Target, cobalt-precorrin 5A hydrolase from Nocardia: MTDSRASLDRVAVGIGLRPGTTADRIVRAVEEVVGQYRIACLATLDTRAAEPEVRAAAAILGVALLGFTAEELSAVEVAHSSPRTESAVGTPSVAESAALLAGNGESVCGRTIVDGIVVAVAYADPI

Starting design, a 65-residue minibinder: SIERIRRRFKAFMTKVRIRIKRGELNPPQARRRLEEFYRYFEKNGDEEMAELVEELMEEVEAAAQ

This is the structural model for those sequences.
Amino acid sequence: MTDSRASLDRVAVGIGLRPGTTADRIVRAVEEVVGQYRIACLATLDTRAAEPEVRAAAAILGVALLGFTAEELSAVEVAHSSPRTESAVGTPSVAESAALLAGNGESVCGRTIVDGIVVAVAYADPI
Amino acid sequence: SIERIRRRFKAFMTKVRIRIKRGELNPPQARRRLEEFYRYFEKNGDEEMAELVEELMEEVEAAAQ
């Protein structure tokens, strides 16, 4: 049954990960960070979004998967997306930029790293 | 706060430009959202952002033709 009040707290989830990360690890990392929020979509770099394991993770979560090109991700205003840009993780800005583009531009939580996966969360747009 | 709405508008602006580039713009929906942002910025005296809303509206109308 529909839960229109719960959908007001919908989030877009951006992820940054290395190639070949398994769907199970992605799902666990996303669920750990998202908590009670309802997931509206999963977003990442377009080449990662094409990977079977990433598509499988979105299917397990029951959400749409959005891929953005590197150019599109770079268009997001970086000043608020990189408070700590000394990256040993490899793709920390991808997760935050993807979440902001897929969502409404307001962060719920910035970068959180779980099992080598970077997760960022932004509020989703109202439907 | 006005800073929160400014950030939301800037993200929306990027999203609209991506949709225009991909040929996926929904002009009526974009216009409604831009009108909401415009009213907010006008009400709060934020002329800089109101001008940006007007610029994006022109882009939306050009893409709709």
């Amino acid at each position: 049954m529909t839960d229109s009040r719960a959908s007001l707290d919908r989030v877009a989830v951006g992820i940054g990960l290395r190639p070949g990360t398994t769907a199970d690890r992605i799902v666990r990392a996303v669920e750990e960070v998202v908590g009670q929020y309802r997931i509206a979509c999963l977003a990442t770099l377009d080449t990662r979004a094409a990977e079977p394991e990433v598509r499988a993770a979105a299917a397990i979560l029951g959400v749409a998967l959005l891929g953005f090109t590197a150019e599109e991700l770079s268009a997001v205003e970086v000043a608020h997306s990189s408070p700590r840009t000394e990256s040993a993780v490899g793709t920390p800005s991808v997760a935050e930029s993807a979440a902001l583009l897929a969502g409404n531009g307001e962060s719920v939580c910035g970068r959180t790293i779980v099992d080598g996966i970077v997760v960022a969360v932004a509020y989703a747009d109202p439907i | 706060s006005i800073e929160r709405i400014r950030r939301r508008f800037k993200a929306f602006m990027t999203k609209v430009r991506i949709r225009i580039k991909r040929g996926e713009l929904n002009p009526p929906q974009a216009r409604r959202r831009l009108e909401e942002f415009y009213r907010y910025f006008e009400k709060n005296g934020d002329e800089e952002m109101a001008e940006l809303v007007e610029e994006l509206m022109e882009e939306v109308e050009a893409a709709a033709q």

The target site comprises helical residues Glu72, Ala75, Val76, Ala79, His80 and Leu100 to Ala102, strand residues Gly67 and Phe68, and loop residues Gly103 to Glu106 and Asp125 to Ile127. All structures and outcomes described here are computed predictions, and none has been tested experimentally. Each step modifies the parent sequence, meaning the best design so far. The first parent is the starting design, which cannot be placed reliably on the target.

In step 1, the Lys15Tyr/Arg22His variant is predicted to perform worse against the target than the parent sequence. Two long, basic side chains on binder helix 1 give way to rings with little or no charge. Losing positive charge may be unhelpful at a site with several acidic residues, but neither design has a reliable pose to support this inference.

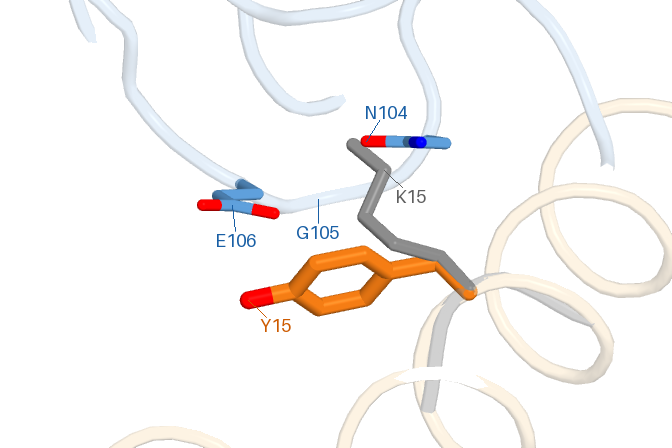
Lys15Tyr near target Asn104, Gly105 and Glu106, with the old binder overlaid on the new pose (old side chain gray, new side chain orange, target residues blue). Dashes in these pictures mark polar contacts in a single prediction; the description keeps to bonds found in a majority of the models.

Introducing Arg4Val/Arg22Met in step 2 is expected to lower binding. Helix 1 again loses two positive charges, this time to hydrophobic residues. The binding mode remains undefined, so no particular contact accounts for the result.

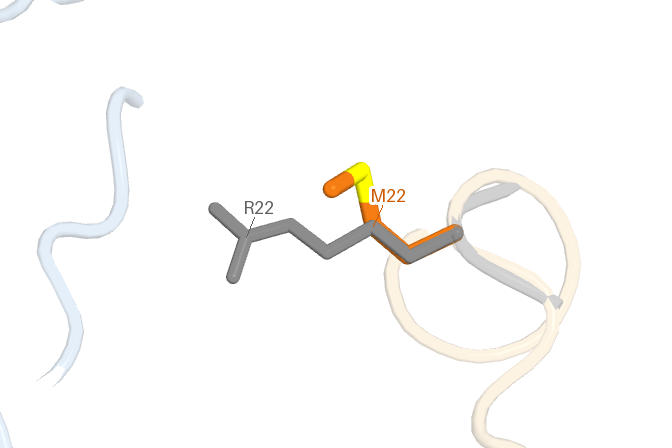
Arg22Met, with the old binder overlaid on the new pose and no target residue close enough to draw.

In step 3, the predicted effect of Ile18Arg/Arg33Asn on binding is negative. The pair puts a charge in place of a hydrophobic side chain on helix 1 and removes a charge from helix 2. Net charge is conserved, so it cannot explain this loss, and the placement is still too uncertain to interpret.

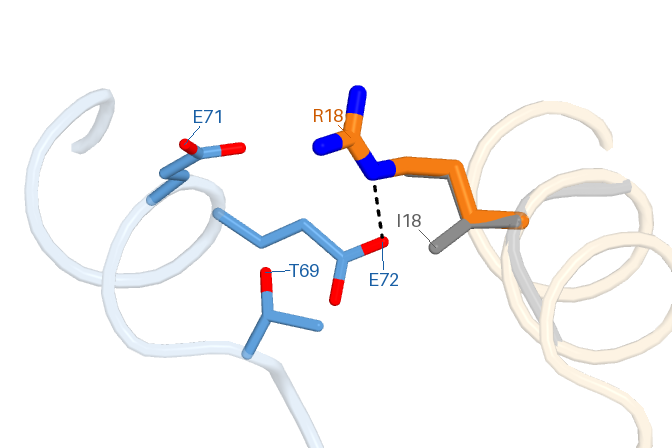
Ile18Arg near target Thr69, Glu71 and Glu72, with the old binder overlaid on the new pose.

Bearing Lys21Tyr/Arg22Tyr in step 4, the binder is predicted to bind less strongly. Adjacent basic residues at the end of helix 1 become aromatic, and no dependable pose emerges. All three variants that replace binder Arg22 fare worse, which suggests that the arginine is useful, although none changes it alone.

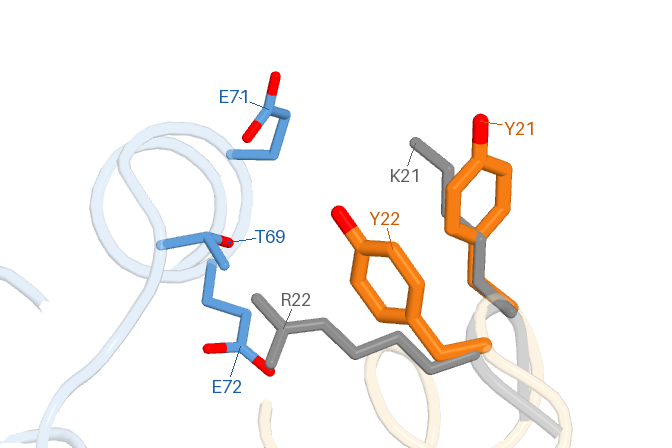
Lys21Tyr/Arg22Tyr near target Thr69, Glu71 and Glu72, with the old binder overlaid on the new pose.

In step 5, the Thr14Tyr/Arg33Lys variant is computed to perform about on par with the parent sequence. A larger ring on helix 1 and a charge-preserving exchange on helix 2 leave the binding mode unresolved. The starting design remains the parent.

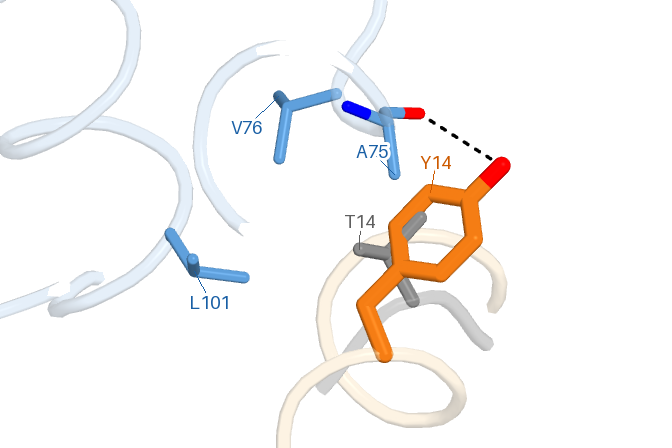
Thr14Tyr with target Ala75, Val76 and Leu101.

Introducing Ala11Thr in step 6 is predicted to raise binding. The binder now adopts a well-defined pose, in which Thr11 on helix 1 rests against target Leu100 and Gly105. Threonine adds a methyl and a hydroxyl group while staying compact, which plausibly suits a close approach to a leucine and a glycine-containing loop. The gain belongs to this single substitution, and it is carried forward.

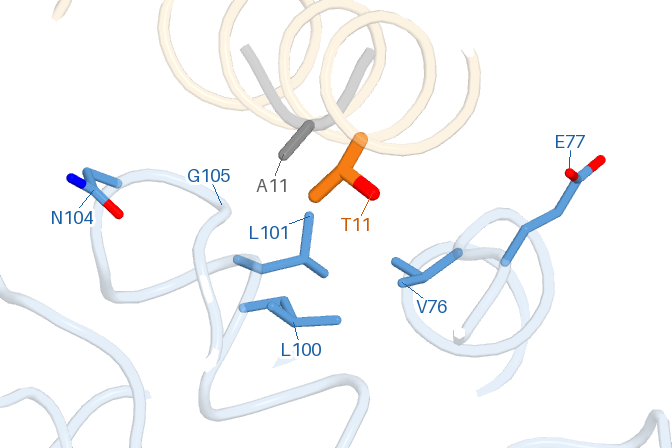
Ala11Thr with target Val76, Glu77, Leu100, Leu101, Asn104 and Gly105.

In step 7, the modelled effect of Met13Lys/Glu42Asp on binding is positive. Neither position 13 on helix 1 nor position 42 on helix 2 touches the target consistently, before or after, so contacts do not explain the gain. The added positive charge may complement the acidic residues of the site from a distance. Both substitutions enter the parent sequence.

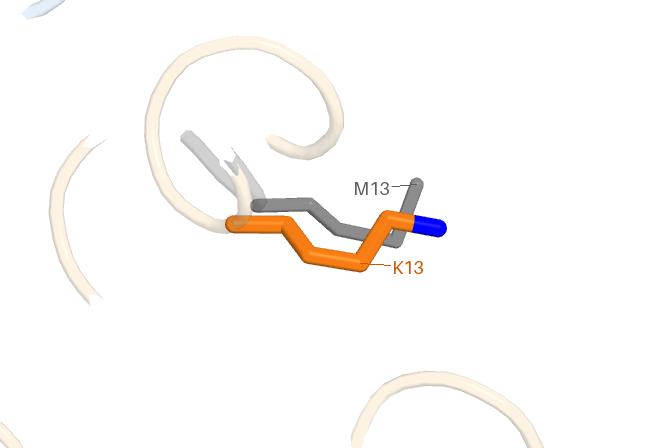
Met13Lys, with no target residue near enough to be shown.

With Thr14Ile/Glu24Thr/Asn26Pro in step 8, the binder is predicted to bind more strongly. On helix 1, Thr14 contacts only target Leu101, whereas Ile14 also reaches Ala75 and Val76, matching a nonpolar side chain to a nonpolar patch. In the binder loop, Pro26 gains a contact with target Ile127 that asparagine lacks, while position 24 makes no steady contact in either form.

The pose also shifts. Binder Arg7 now lies against target His80, Thr11 forms a hydrogen bond to the same histidine, and binder Phe12 meets target Ile127. Salt bridges from binder Arg8 to target Glu106 and from binder Arg19 to target Asp125 are lost. The new contacts appear to outweigh these losses, although the credit cannot be divided among the three substitutions. All are retained.

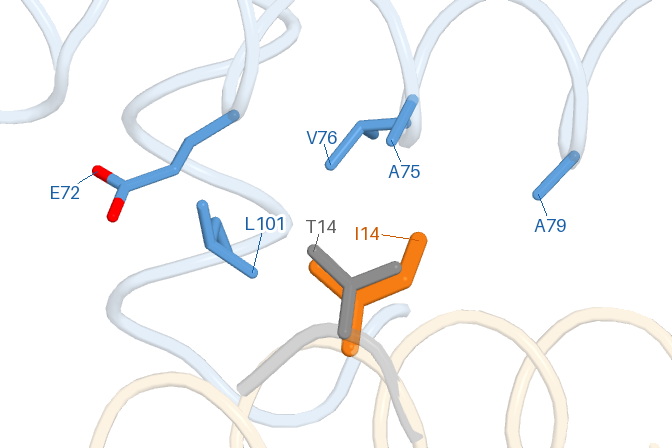
Thr14Ile with target Glu72, Ala75, Val76, Ala79 and Leu101.

In step 9, the Ile14Phe/Lys15Arg variant is predicted to perform far worse than the parent sequence. In the parent, Ile14 covers target Ala75, Val76 and Leu101, while Lys15 forms a hydrogen bond to the backbone of target Gly103 and a salt bridge with Asp125. The variant can no longer be placed reliably. Phenylalanine may be too bulky for the patch, or the broad guanidinium group may not fit where the lysine amine does. Conserving hydrophobicity and charge is evidently not enough.

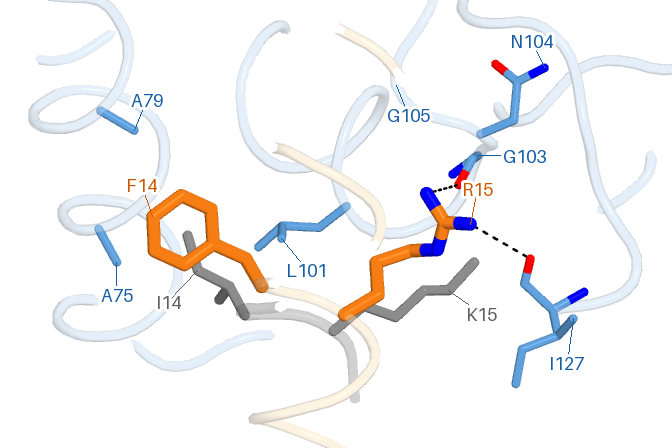
Ile14Phe/Lys15Arg with target Ala75, Ala79, Leu101, Gly103 to Gly105 and Ile127.

Introducing Ile18Pro/Gln29Ala in step 10 is expected to lower binding sharply. Binder Ile18 normally sits against target Phe68, Glu72 and Leu101, and Gln29 on helix 2 against target Ile127, but the variant has no settled pose. Proline lacks the amide hydrogen needed for helical hydrogen bonding, so it probably distorts helix 1 as well as removing hydrophobic bulk. Shortening Gln29 may add to the loss.

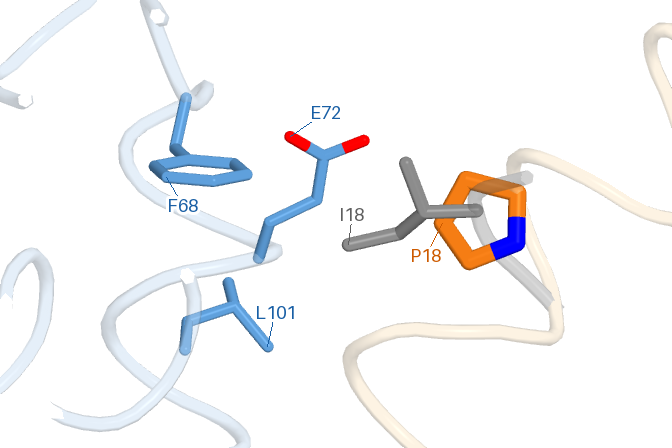
Ile18Pro with target Phe68, Glu72 and Leu101, the variant overlaid on the parent pose.

In step 11, the computed effect of Thr11Pro/Ile14Phe/Ile18Arg on binding is strongly negative. All three parent residues contact target Leu101 from one face of helix 1, and Thr11 also hydrogen-bonds to target His80 and touches Leu100 and Gly105. The variant loses its defined binding mode. A helix-breaking proline without a hydroxyl, an oversized ring and a charge beside target Phe68 are each plausible causes, and this step cannot separate them.

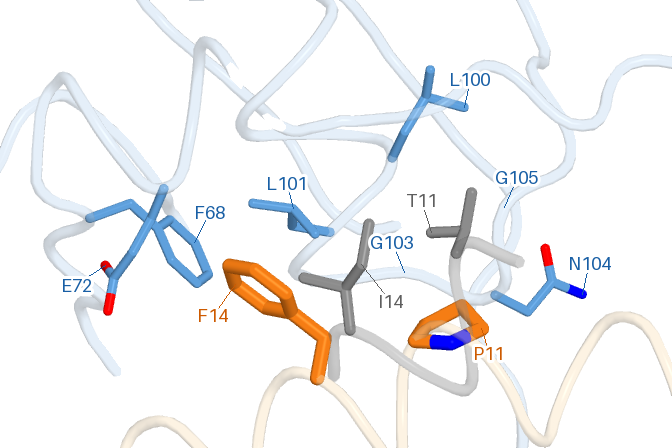
Thr11Pro/Ile14Phe with target Phe68, Glu72, Leu100, Leu101 and Gly103 to Gly105.

Bearing Ile18Pro/Arg33Lys in step 12, the binder is predicted to bind far less strongly. In the parent, Arg33 on helix 2 pairs with target Asp125 and lies along Ile127, while Ile18 covers target Phe68, Glu72 and Leu101. No reliable pose survives. Lysine could in principle preserve the salt bridge, so the proline shared with step 10 is the likelier cause, though it is not tested alone.

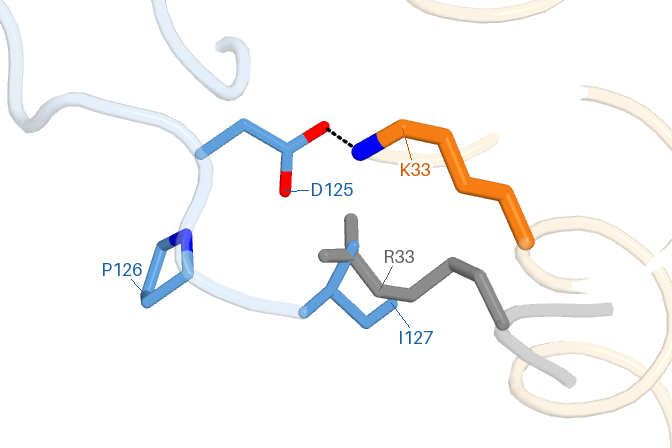
Arg33Lys with target Asp125, Pro126 and Ile127.

In step 13, the Arg7Phe/Arg8His variant is modelled as performing worse than the parent sequence. On helix 1, Phe7 keeps the contact that arginine makes with target His80. His8, however, touches only target Gly105, whereas Arg8 also reaches Glu106. Contacts from binder Thr11 to target Leu101 and from binder Arg33 to target Ile127 disappear too. The reach and charge of the arginines may help seat the helix beside the acidic loop, and both are kept.

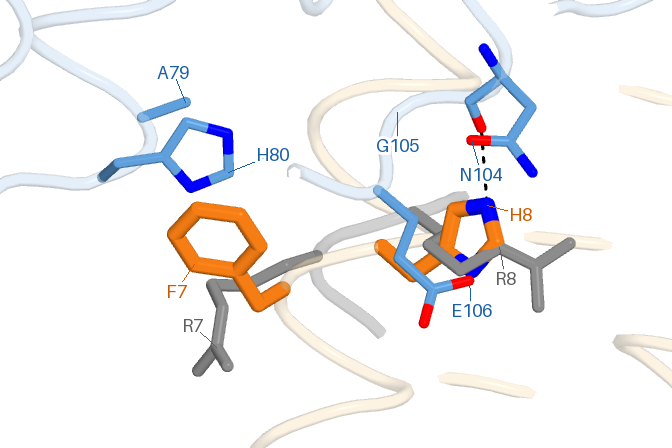
Arg7Phe/Arg8His with target Ala79, His80, Asn104, Gly105 and Glu106.

Introducing Phe9Leu/Leu56Ala in step 14 is predicted to raise binding. Both side chains, on helices 1 and 3 respectively, become smaller, and neither position has a persistent target contact in either design. An adjustment in how the binder helices fit together is conceivable, but the contacts offer no explanation. The pair is carried forward.

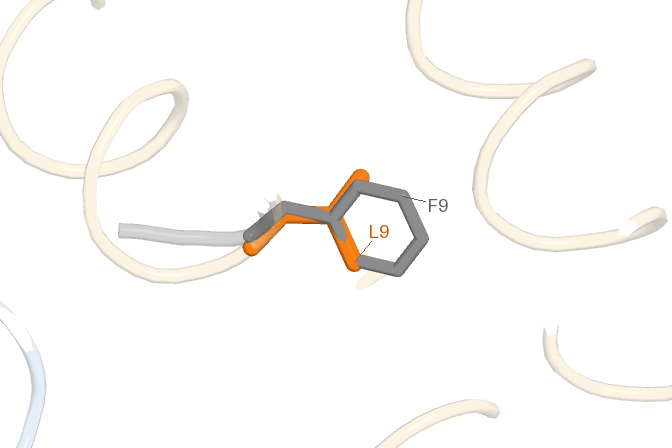
Phe9Leu, with no target residue within drawing distance.

In step 15, the predicted effect of Ile5Phe/Lys15Thr/Gln29Leu on binding is strongly negative. In the parent, Lys15 lies against target Leu101 and bonds to the Gly103 backbone and to Asp125, Gln29 touches target Ile127, and Ile5 has no regular partner on the target. The variant cannot be positioned with confidence. Threonine has neither the length nor the charge to replace this lysine. Together with step 9, this points to a need for Lys15, although other substitutions accompany it both times.

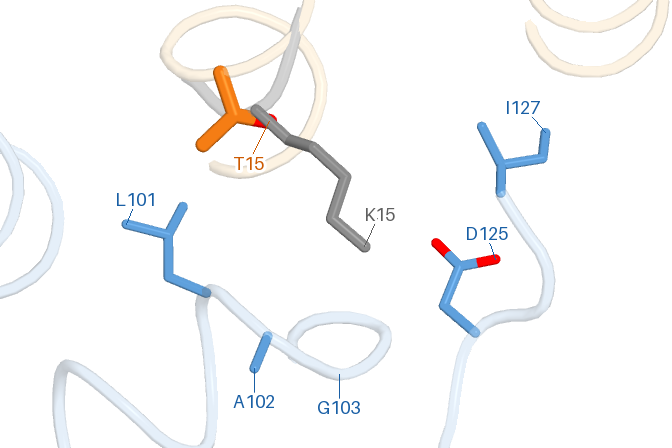
Lys15Thr with target Leu101, Ala102, Gly103, Asp125 and Ile127, the variant overlaid on the parent pose.

With Ala50Lys/Val53Ile in step 16, the binder is expected to bind more strongly. Both positions are on helix 3 and lack steady target contacts before and after, so the cause is not apparent at the interface. Isoleucine might fill the binder core more fully, and lysine adds positive charge. Both join the parent sequence.

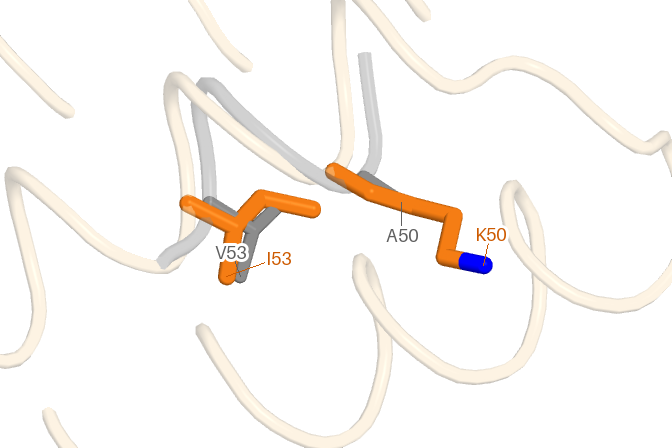
Ala50Lys/Val53Ile, with no target residue close enough to appear.

In step 17, the Lys13Val/Ile14Leu variant is predicted to perform worse than the parent sequence. Leu14 still meets target Ala75 and Val76 but loses Leu101. Contacts from binder Arg8 to target Gly105 and from binder Arg33 to target Ile127 are also lost. Because leucine and isoleucine are isomers, the change suggests that branching matters at this patch. Position 13 stays out of steady contact, but valine removes a charge and is less favorable in a helix, so it may contribute.

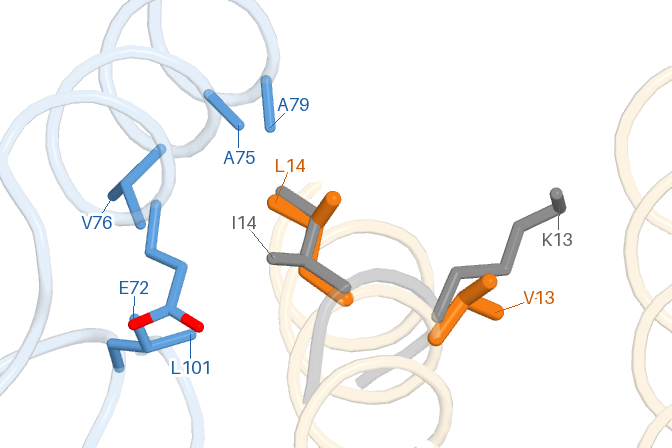
Lys13Val/Ile14Leu with target Glu72, Ala75, Val76, Ala79 and Leu101.

Introducing Arg8Tyr/Lys10Tyr in step 18 is predicted to lower binding greatly. In the parent, Arg8 lies against target Gly105 and Glu106, and Lys10 against target Ala79, whereas the variant has no dependable pose. Rigid rings may fit these flanks of helix 1 less well than flexible chains do, and losing two positive charges may weaken the attraction to the site.

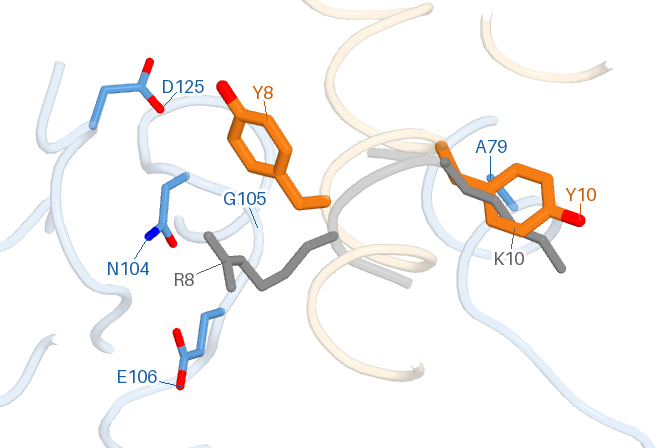
Arg8Tyr/Lys10Tyr with target Ala79, Asn104, Gly105, Glu106 and Asp125.

The best design overall is that of step 16, which carries Phe9Leu/Ala11Thr/Met13Lys/Thr14Ile/Glu24Thr/Asn26Pro/Glu42Asp/Ala50Lys/Val53Ile/Leu56Ala. It is predicted to perform far better than the starting design, and its interface is modelled with confidence.

Final sequence: SIERIRRRLKTFKIKVRIRIKRGTLPPPQARRRLEEFYRYFDKNGDEEMKELIEEAMEEVEAAAQ

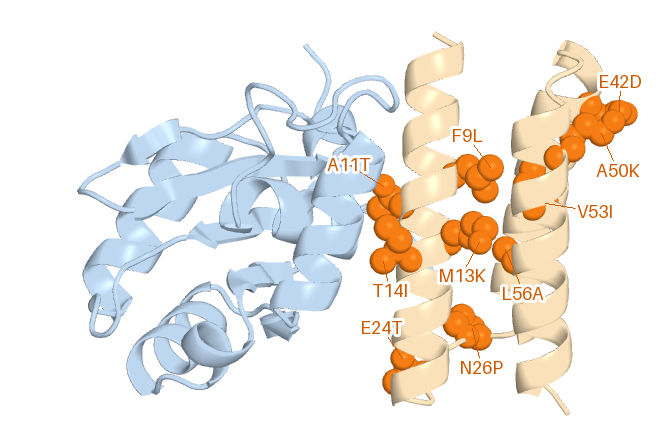
The final complex, with the target in pale blue, the binder in pale orange and side chains that differ from the start as orange spheres.

Against this target, the predictions favor an unbroken helix that presents binder positions 11, 14, 15 and 18 around target Leu101. Position 11 suits a compact threonine, which fits beside target Gly105 and hydrogen-bonds to His80. Positions 14 and 18 suit isoleucine, the first against target Ala75 and Val76 and the second against Phe68 and Glu72. Position 15 suits lysine, which reaches both the target Gly103 backbone and Asp125. Of these preferences, only that for threonine over alanine rests on an isolated substitution.

Around this center, the predictions favor long, basic side chains. Binder Arg4, Arg22 and Arg33 form salt bridges with target Glu106, Glu72 and Asp125, respectively, and binder Arg19 and Arg22 hydrogen-bond to the target backbone at Ile127 and Gly67. Binder Arg7, Arg8 and Lys10 line the flanks, while Phe12, Pro26, Gln29 and Arg33 gather around target Ile127. Positions outside the interface can also yield predicted gains. Judging from combined substitutions, the changes to avoid are proline within helix 1, phenylalanine or leucine at position 14, arginine at position 18, replacement of Lys15, and exchange of the flanking basic residues for aromatic or hydrophobic ones.